An arginine in a loop of the DUF2950 domain-containing protein from Thiocapsa sp. KS1 is the landmark of this binding site: both chains of the starting antibody Fv form hydrogen bonds with it. Nearby, the target's strands present a patch of hydrophobic side chains. All structures and outcomes described here are computed, so treat them as plausible predictions that no experiment has checked.

The target: MGPLVDDAIEEGYEVGDDGEGRRPYHGYYFKILTAQGPSAPGGAKPYLEGGKLADGFGLLAWPASYGNSGIMSFQVNQRGLVYQADLGEDTAAVAEAIDAYDPGEGWEPVVD

The starting design: VH: QVQLQESGPGLVAPSQSLSITCTVSGFPLLLTIINWVRQPPGKGLEWLGMILFEDITAYNSALKSRLSISKDNSKSQVFLKMNSLHTDDTARYYCARAVREGALYWGQGTTVTVSS VL: DIVLTQSPASLSASVGETVTITCRASGNIDKYVAWYQQKQGKSPQLLVYYASNLADGVPSRFSGSGSGTQYSLKINSLQPDDFGSYYCQHSENFPYTFGGGTKLEIK

In silico complex, binder last:
Amino acid sequence: MGPLVDDAIEEGYEVGDDGEGRRPYHGYYFKILTAQGPSAPGGAKPYLEGGKLADGFGLLAWPASYGNSGIMSFQVNQRGLVYQADLGEDTAAVAEAIDAYDPGEGWEPVVD
Amino acid sequence: QVQLQESGPGLVAPSQSLSITCTVSGFPLLLTIINWVRQPPGKGLEWLGMILFEDITAYNSALKSRLSISKDNSKSQVFLKMNSLHTDDTARYYCARAVREGALYWGQGTTVTVSS
Amino acid sequence: DIVLTQSPASLSASVGETVTITCRASGNIDKYVAWYQQKQGKSPQLLVYYASNLADGVPSRFSGSGSGTQYSLKINSLQPDDFGSYYCQHSENFPYTFGGGTKLEIK
């Protein structure tokens, strides 16, 4: 975990819902996660209720250039525990396929 | 150790605005979710809202029209602003870090008195 | 909004006794419950998260339990330092809410 993560995250700045036109912030891409998956405590559930994030929100952060701007990807939901994983050389493709907060196999908690 | 320190105005007149700063140390603020909670004198706790990014916020709907939470990661600071104050807004205001499953580690709190 | 009903509102107990405080939710909160201790004039301090996990540094005489809509905090072998107010809190959905509190007085 590097200082770039400390300075980088600003959700929503010119990022489209389909992932096209994402703008990196300090070497990372970000997207909002609107559901949690089966690995989350409490199991899978949507966060959207009536088009609003009434039941939670998640965030996924991944390096814009794997190996150059960062190695680890991160996810967190409203409940505060950040998980990290090295998604490998295919990080961008893996991250684009992630649509839920789901800290399953390969994700480790980032603790104090 | 992770620490949270609130700094606020102390005394504010009704109809004015409240601004409170939460300074975070000992942990990177960037992916840290900060909650705001208040406690009127002798009463229970009321959740006001939370922020992860400037754009990822949730607010207590009863107060949403008057609240704004923002953060500056470079300064390790989170800000609570509340407009149109009433005497009922007199309370100790806390910032609190979400740590596990929505549980909170709390700052010391700062007392705000709304009085004419 | 999920309402947390805490009971009892107050209780007195002697050092060495065991007490139980309950928190009932108006809807399923799936163990997303935290318990806090608050001393007079101080900020709340985390005791238990996710219904049953002790926070770092909390003595093992504290324990949490429950599921669904019913949760409890148990304090075995009360010590003088245990008096104060206790609150439950849920984080299942927004808004987060707190129980009304339990004031524990030591005889």

Residues are numbered sequentially along each chain, not by an antibody scheme. Antibody residues carry a VH or VL label, and unlabelled ones, such as that arginine, R79, belong to the target. Each round makes substitutions in the parent sequence, the best design so far, and only an improvement replaces it.

Round 1 tries VL Y50F, removing the hydroxyl from a CDR-L2 tyrosine that rests against P41. The variant scores about level with the parent sequence. Phenylalanine keeps the proline contact, which suggests that the hydroxyl adds little.

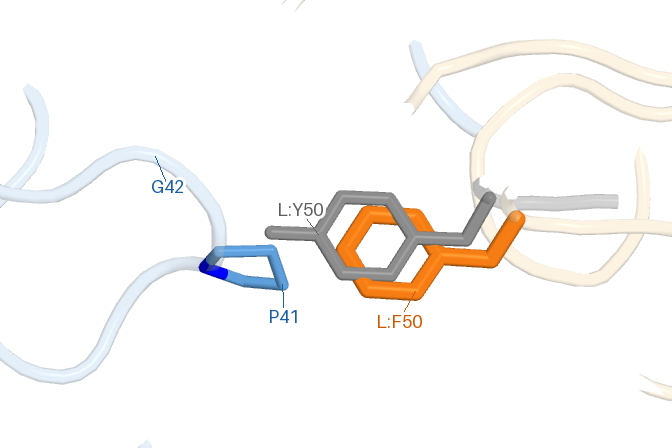
VL Y50F beside P41 and G42, with the old side chain in gray, the new one in orange and target residues in blue. Only one of the repeated predictions is pictured each time, with dashes for its possible hydrogen bonds; the discussion ignores those that don't recur across predictions.

Round 2 makes VH I33L in CDR-H1, where isoleucine lies against Q78. Predicted binding is essentially unchanged. Leucine reaches G80 as well as Q78, and the antibody shifts on the target, with no evident benefit.

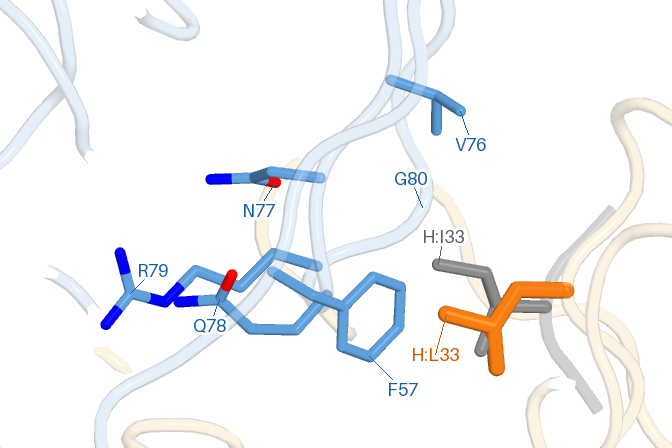
VH I33L with target F57 and the stretch from V76 to G80.

Round 3 returns to the tyrosine on P41 with VL Y50D. This is expected to hurt. Aspartate finds no lasting contact, and the antibody moves. Since phenylalanine is tolerated, the likely trouble is placing a short, charged group beside a nonpolar proline ring.

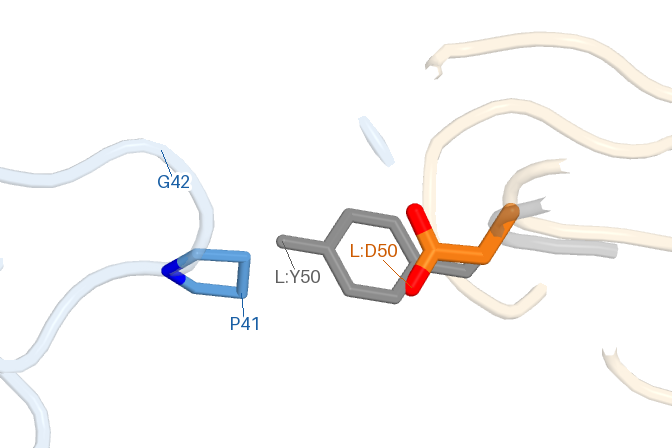
VL Y50D next to target P41 and G42.

Round 4 tests VH D55S, at a CDR-H2 aspartate with no stable partner on the target. It makes no appreciable difference to predicted binding. Serine finds no partner either. The antibody settles differently, with VL E92 gaining a salt bridge to R79 and VL Y32 losing its hydrogen bonds to the target.

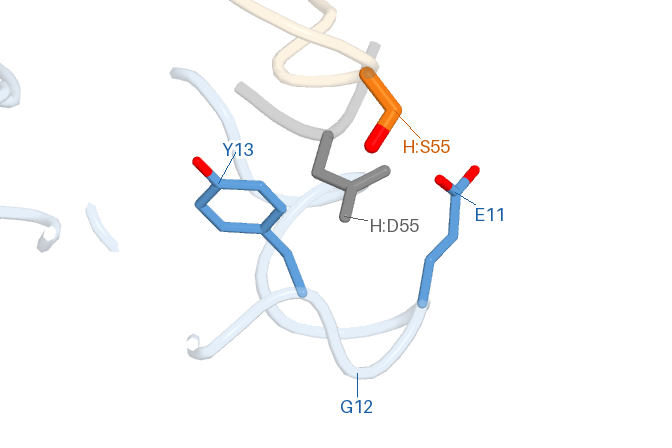
VH D55S near target E11, G12 and Y13.

Round 5 introduces VH L31N, at a CDR-H1 leucine nestled against F74 and V82. The variant is predicted to bind far more weakly. It cannot be placed reliably on the target, so its contacts are unknown. Asparagine is close to leucine in size, but its amide would probably give up water here without gaining hydrogen bonds in return.

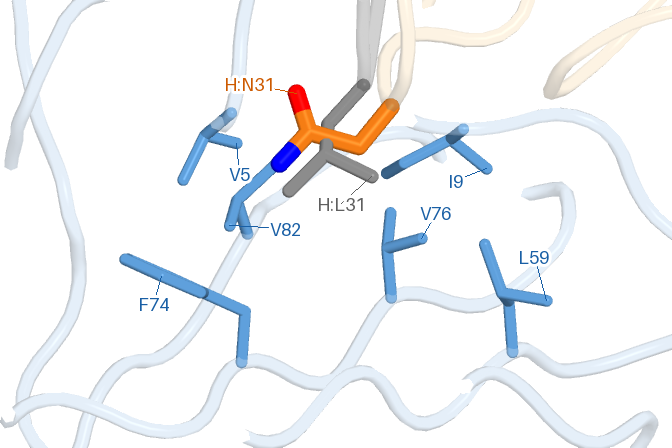
VH L31N, overlaid on the parent's pose, among target L59, F74, V76 and V82.

Round 6 makes VL Y32F in CDR-L1. The tyrosine lies against P41, G42 and R79, and it hydrogen bonds to R79 and to the backbone of P41 and G42. The variant is predicted to bind much better and becomes the parent sequence. Phenylalanine touches the same residues without those hydrogen bonds. Perhaps the ring does the useful work, and burying the hydroxyl costs more than its bonds repay, though the contacts alone do not explain so large a gain.

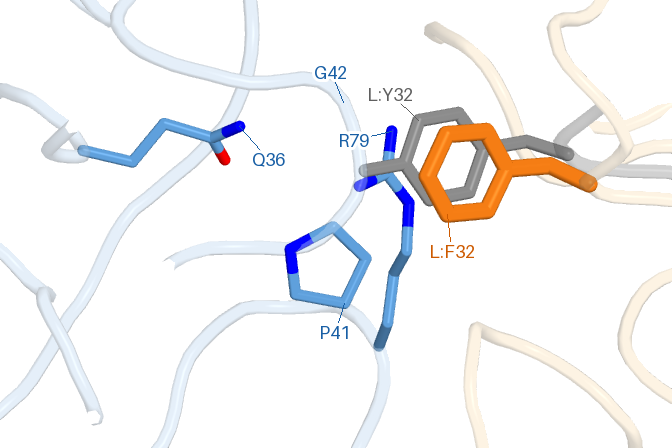
VL Y32F with target Q36, P41, G42 and R79.

Round 7 tries VH I56L, at a CDR-H2 position that leans on I32 and F57. It is expected to help, and it is carried forward. Leucine keeps both partners, while VL F94 loses touch with F57. Moving the side chain's branch farther from the backbone may let it fit this hydrophobic surface more comfortably.

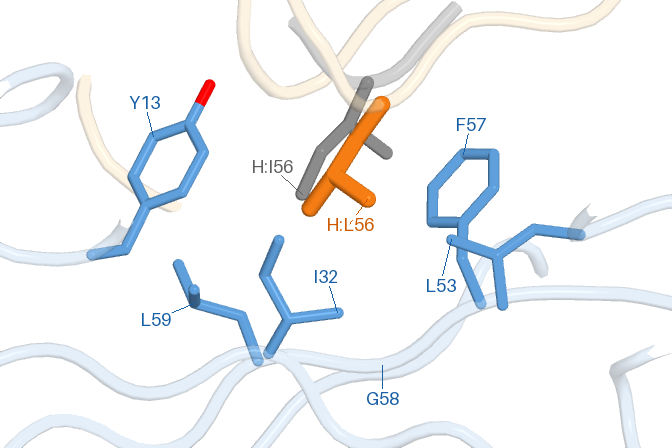
VH I56L among target I32, L53, F57 and L59.

Round 8 brings VH L30Q to CDR-H1, where the leucine now sits against target F30. The result scores far below the parent sequence. Glutamine touches both Y25 and F30, but the antibody shifts and VH M50 comes away from Q78. A polar amide is probably a poor replacement for leucine among these aromatic rings, even when it reaches them.

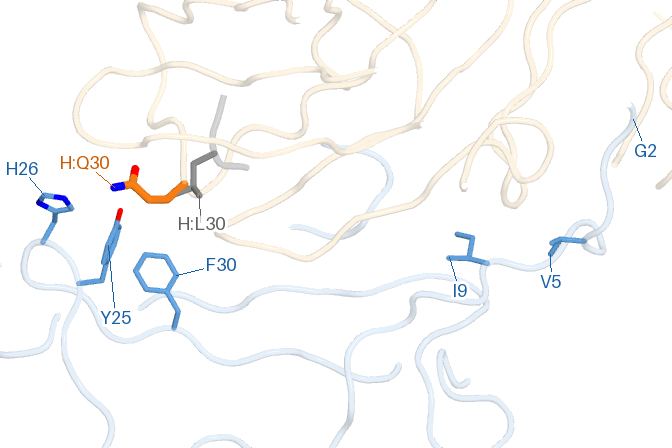
VH L30Q near target V5, I9, Y25 and F30.

Round 9 combines VH P28K + VH L30I + VH F53Q. The proline has no regular contact, the leucine touches target F30, and the CDR-H2 phenylalanine meets Y13, F30 and L59. Together they are predicted to bind worse. Lysine reaches D6 and isoleucine touches I9 and F30, but glutamine retains only L59. Losing the aromatic ring is a plausible cause, although no single substitution can be blamed.

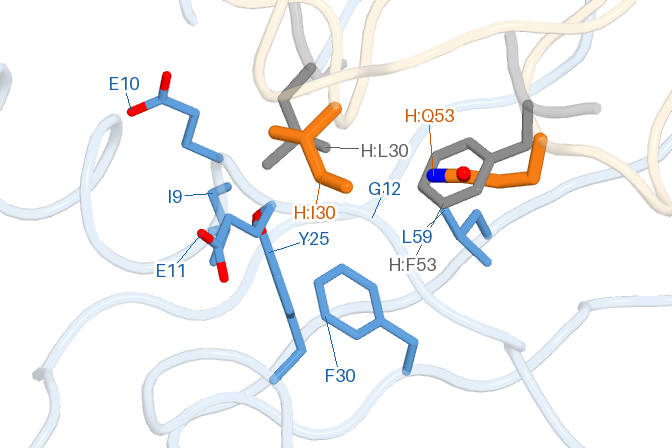
VH L30I + VH F53Q with target I9, Y25, F30 and L59.

Round 10 tests VH R100V in CDR-H3, where arginine only grazes R79, L81 and V111. The prediction hardly moves. Valine still brushes R79 and L81, so neither the length nor the charge of the arginine seems essential in this parent.

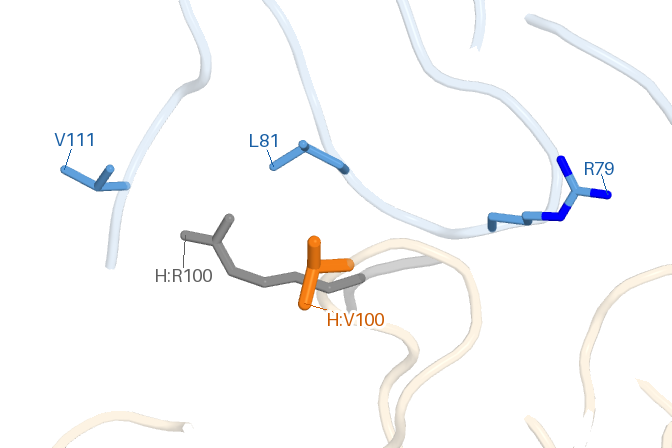
VH R100V beside target R79, L81 and V111.

Round 11 combines VH I33V + VH V99W + VL D30N. The isoleucine rests on Q78, the CDR-H3 valine skims R79, G80 and L81, and the CDR-L1 aspartate just reaches G42. This design is predicted to bind more tightly, and all three substitutions enter the parent sequence. VH V33 contacts Q78 and G80, VH W99 extends its light contacts to D112, and VL N30 has no consistent partner. Elsewhere, VH R100 settles onto L81, VL F94 regains F57, and VL Y50 leaves P41. A closer fit around the R79 loop may explain the gain, but the credit belongs to the set.

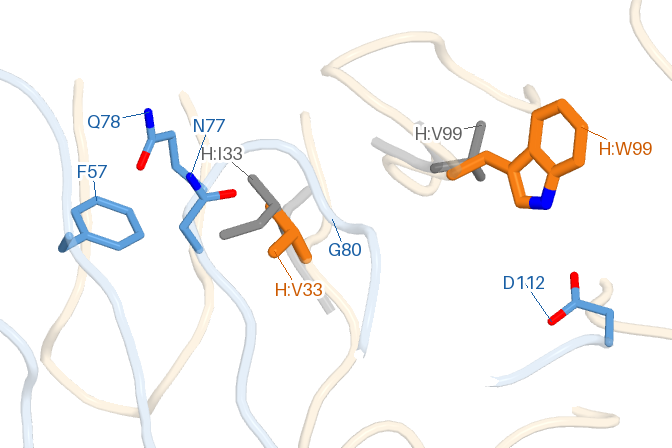
VH I33V + VH V99W with target F57, N77, Q78, G80 and D112.

Round 12 makes VH M50Y, at a CDR-H2 methionine touching F57 and Q78. It is expected to hurt badly. Tyrosine keeps only F57, and its neighbors lose contacts too: VH V33 with G80, VH L52 with V76, and VL F94 with A54. A new backbone hydrogen bond between VH W99 and L81 does not compensate. The rigid ring probably crowds a space that flexible methionine can follow.

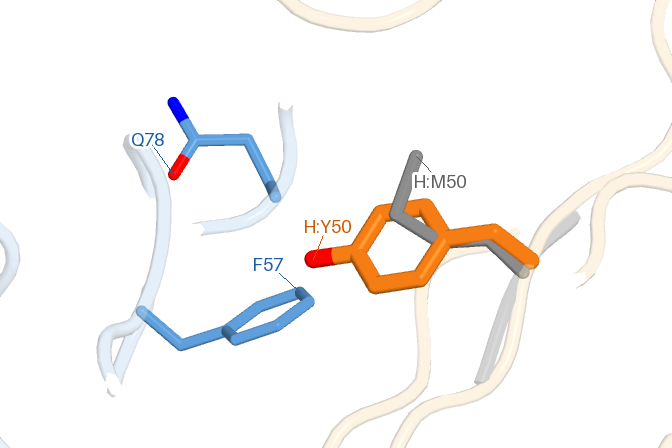
VH M50Y beside target F57 and Q78.

Round 13 tries VH F53Y, adding a hydroxyl to the ring that lies on target F30 and L59. The two designs score about the same. Tyrosine preserves both contacts, suggesting that there is room for the hydroxyl but no reward for it.

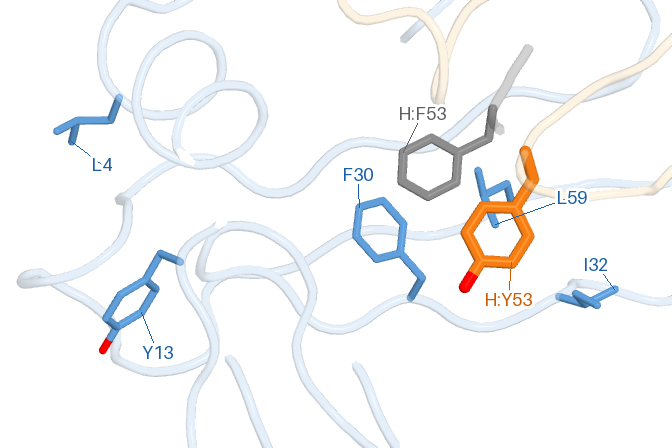
VH F53Y among target Y13, F30, I32 and L59.

Round 14 combines VH F53L + VH E101L + VL Y96F. The phenylalanine covers target F30 and L59, the CDR-H3 glutamate touches P41 and shares a backbone hydrogen bond with R79, and the CDR-L3 tyrosine brushes Q78 and R79. The combination is predicted to bind much worse. VH L53 trades F30 for V5, VH L101 lies against R79 and L81 without the hydrogen bond or the P41 contact, and VL F96 rests on Q78. VH L31 also loses V82. Both the hydrophobic patch and the loop are disturbed, and either could account for the drop.

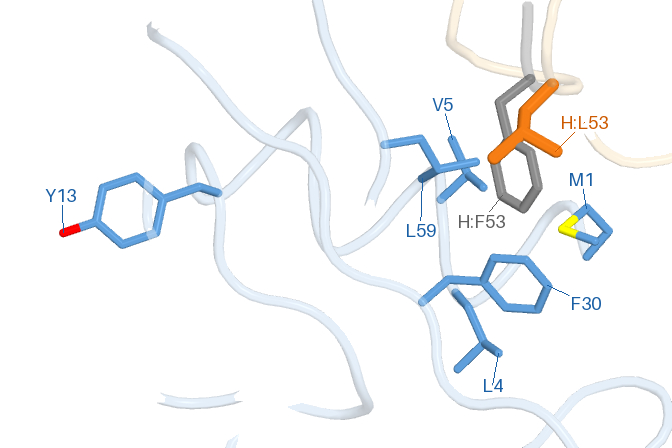
VH F53L with target V5, Y13, F30 and L59.

Round 15 tests VH D55E, lengthening an aspartate that now lightly touches Y13. The expected effect is neutral. Glutamate merely grazes L4, which, together with the serine result, suggests a tolerant position at the rim of the interface.

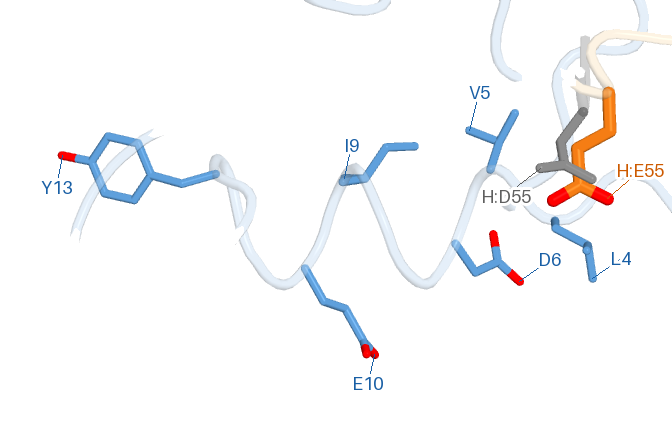
VH D55E near target L4, I9, E10 and Y13.

Round 16 combines VH L30R + VL F32V + VL Y96N. The leucine lies against target Y25 and F30, the phenylalanine spans P41, G42 and R79, and the tyrosine skims Q78 and R79. The variant scores far below the parent sequence. The antibody shifts, leaving VH R30 with only faint contacts to Y28 and F74, VL V32 with R79 alone, and VL N96 just reaching Q78. Lost packing on both antibody chains is a likely reason, though the individual effects cannot be separated.

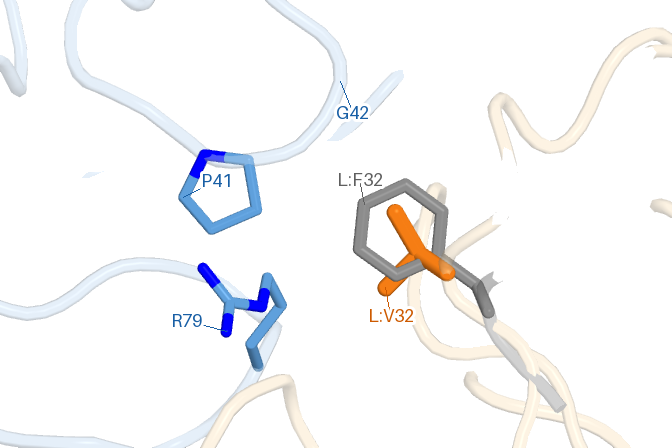
VL F32V beside target P41, G42 and R79.

The best design is therefore the one from round 11, carrying VH I33V + VH I56L + VH V99W + VL D30N + VL Y32F. It is predicted to bind far better than the starting design, and its interface is modelled with confidence.

Its sequence: VH: QVQLQESGPGLVAPSQSLSITCTVSGFPLLLTVINWVRQPPGKGLEWLGMILFEDLTAYNSALKSRLSISKDNSKSQVFLKMNSLHTDDTARYYCARAWREGALYWGQGTTVTVSS VL: DIVLTQSPASLSASVGETVTITCRASGNINKFVAWYQQKQGKSPQLLVYYASNLADGVPSRFSGSGSGTQYSLKINSLQPDDFGSYYCQHSENFPYTFGGGTKLEIK

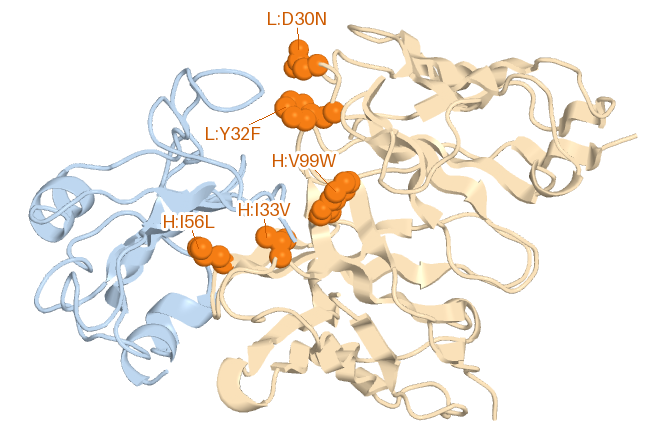
The final complex, with the target in pale blue, the antibody in pale orange and side chains that differ from the start as orange spheres.

Over the target's strands, the predictions favor hydrophobic side chains: VH L30 on Y25 and F30, VH L31 on F74, V76 and V82, and VH L52 and VH L56 around F57. They also favor an aromatic ring, phenylalanine or tyrosine, at VH 53, and flexible methionine over tyrosine at VH 50.

Around the R79 loop, they favor a plain phenyl ring at VL 32 and a modest aliphatic side chain at VH 33, with tryptophan at VH 99 and asparagine at VL 30 supported only as part of a set. The best design also holds R79 through the backbones of VH E101, VH G102, VL S91 and VL E92, lays VL F94 across F57 and Q78, and forms salt bridges from VL E92 to R79 and from VH R97 to D112, although none of these residues is tested alone.

VH 55 and VH 100 appear to leave room for variation. What the predictions discourage is a polar side chain at VH 30 or VH 31, a bulky ring at VH 50, aspartate at VL 50, and keeping a hydroxyl at VL 32 simply because it makes hydrogen bonds.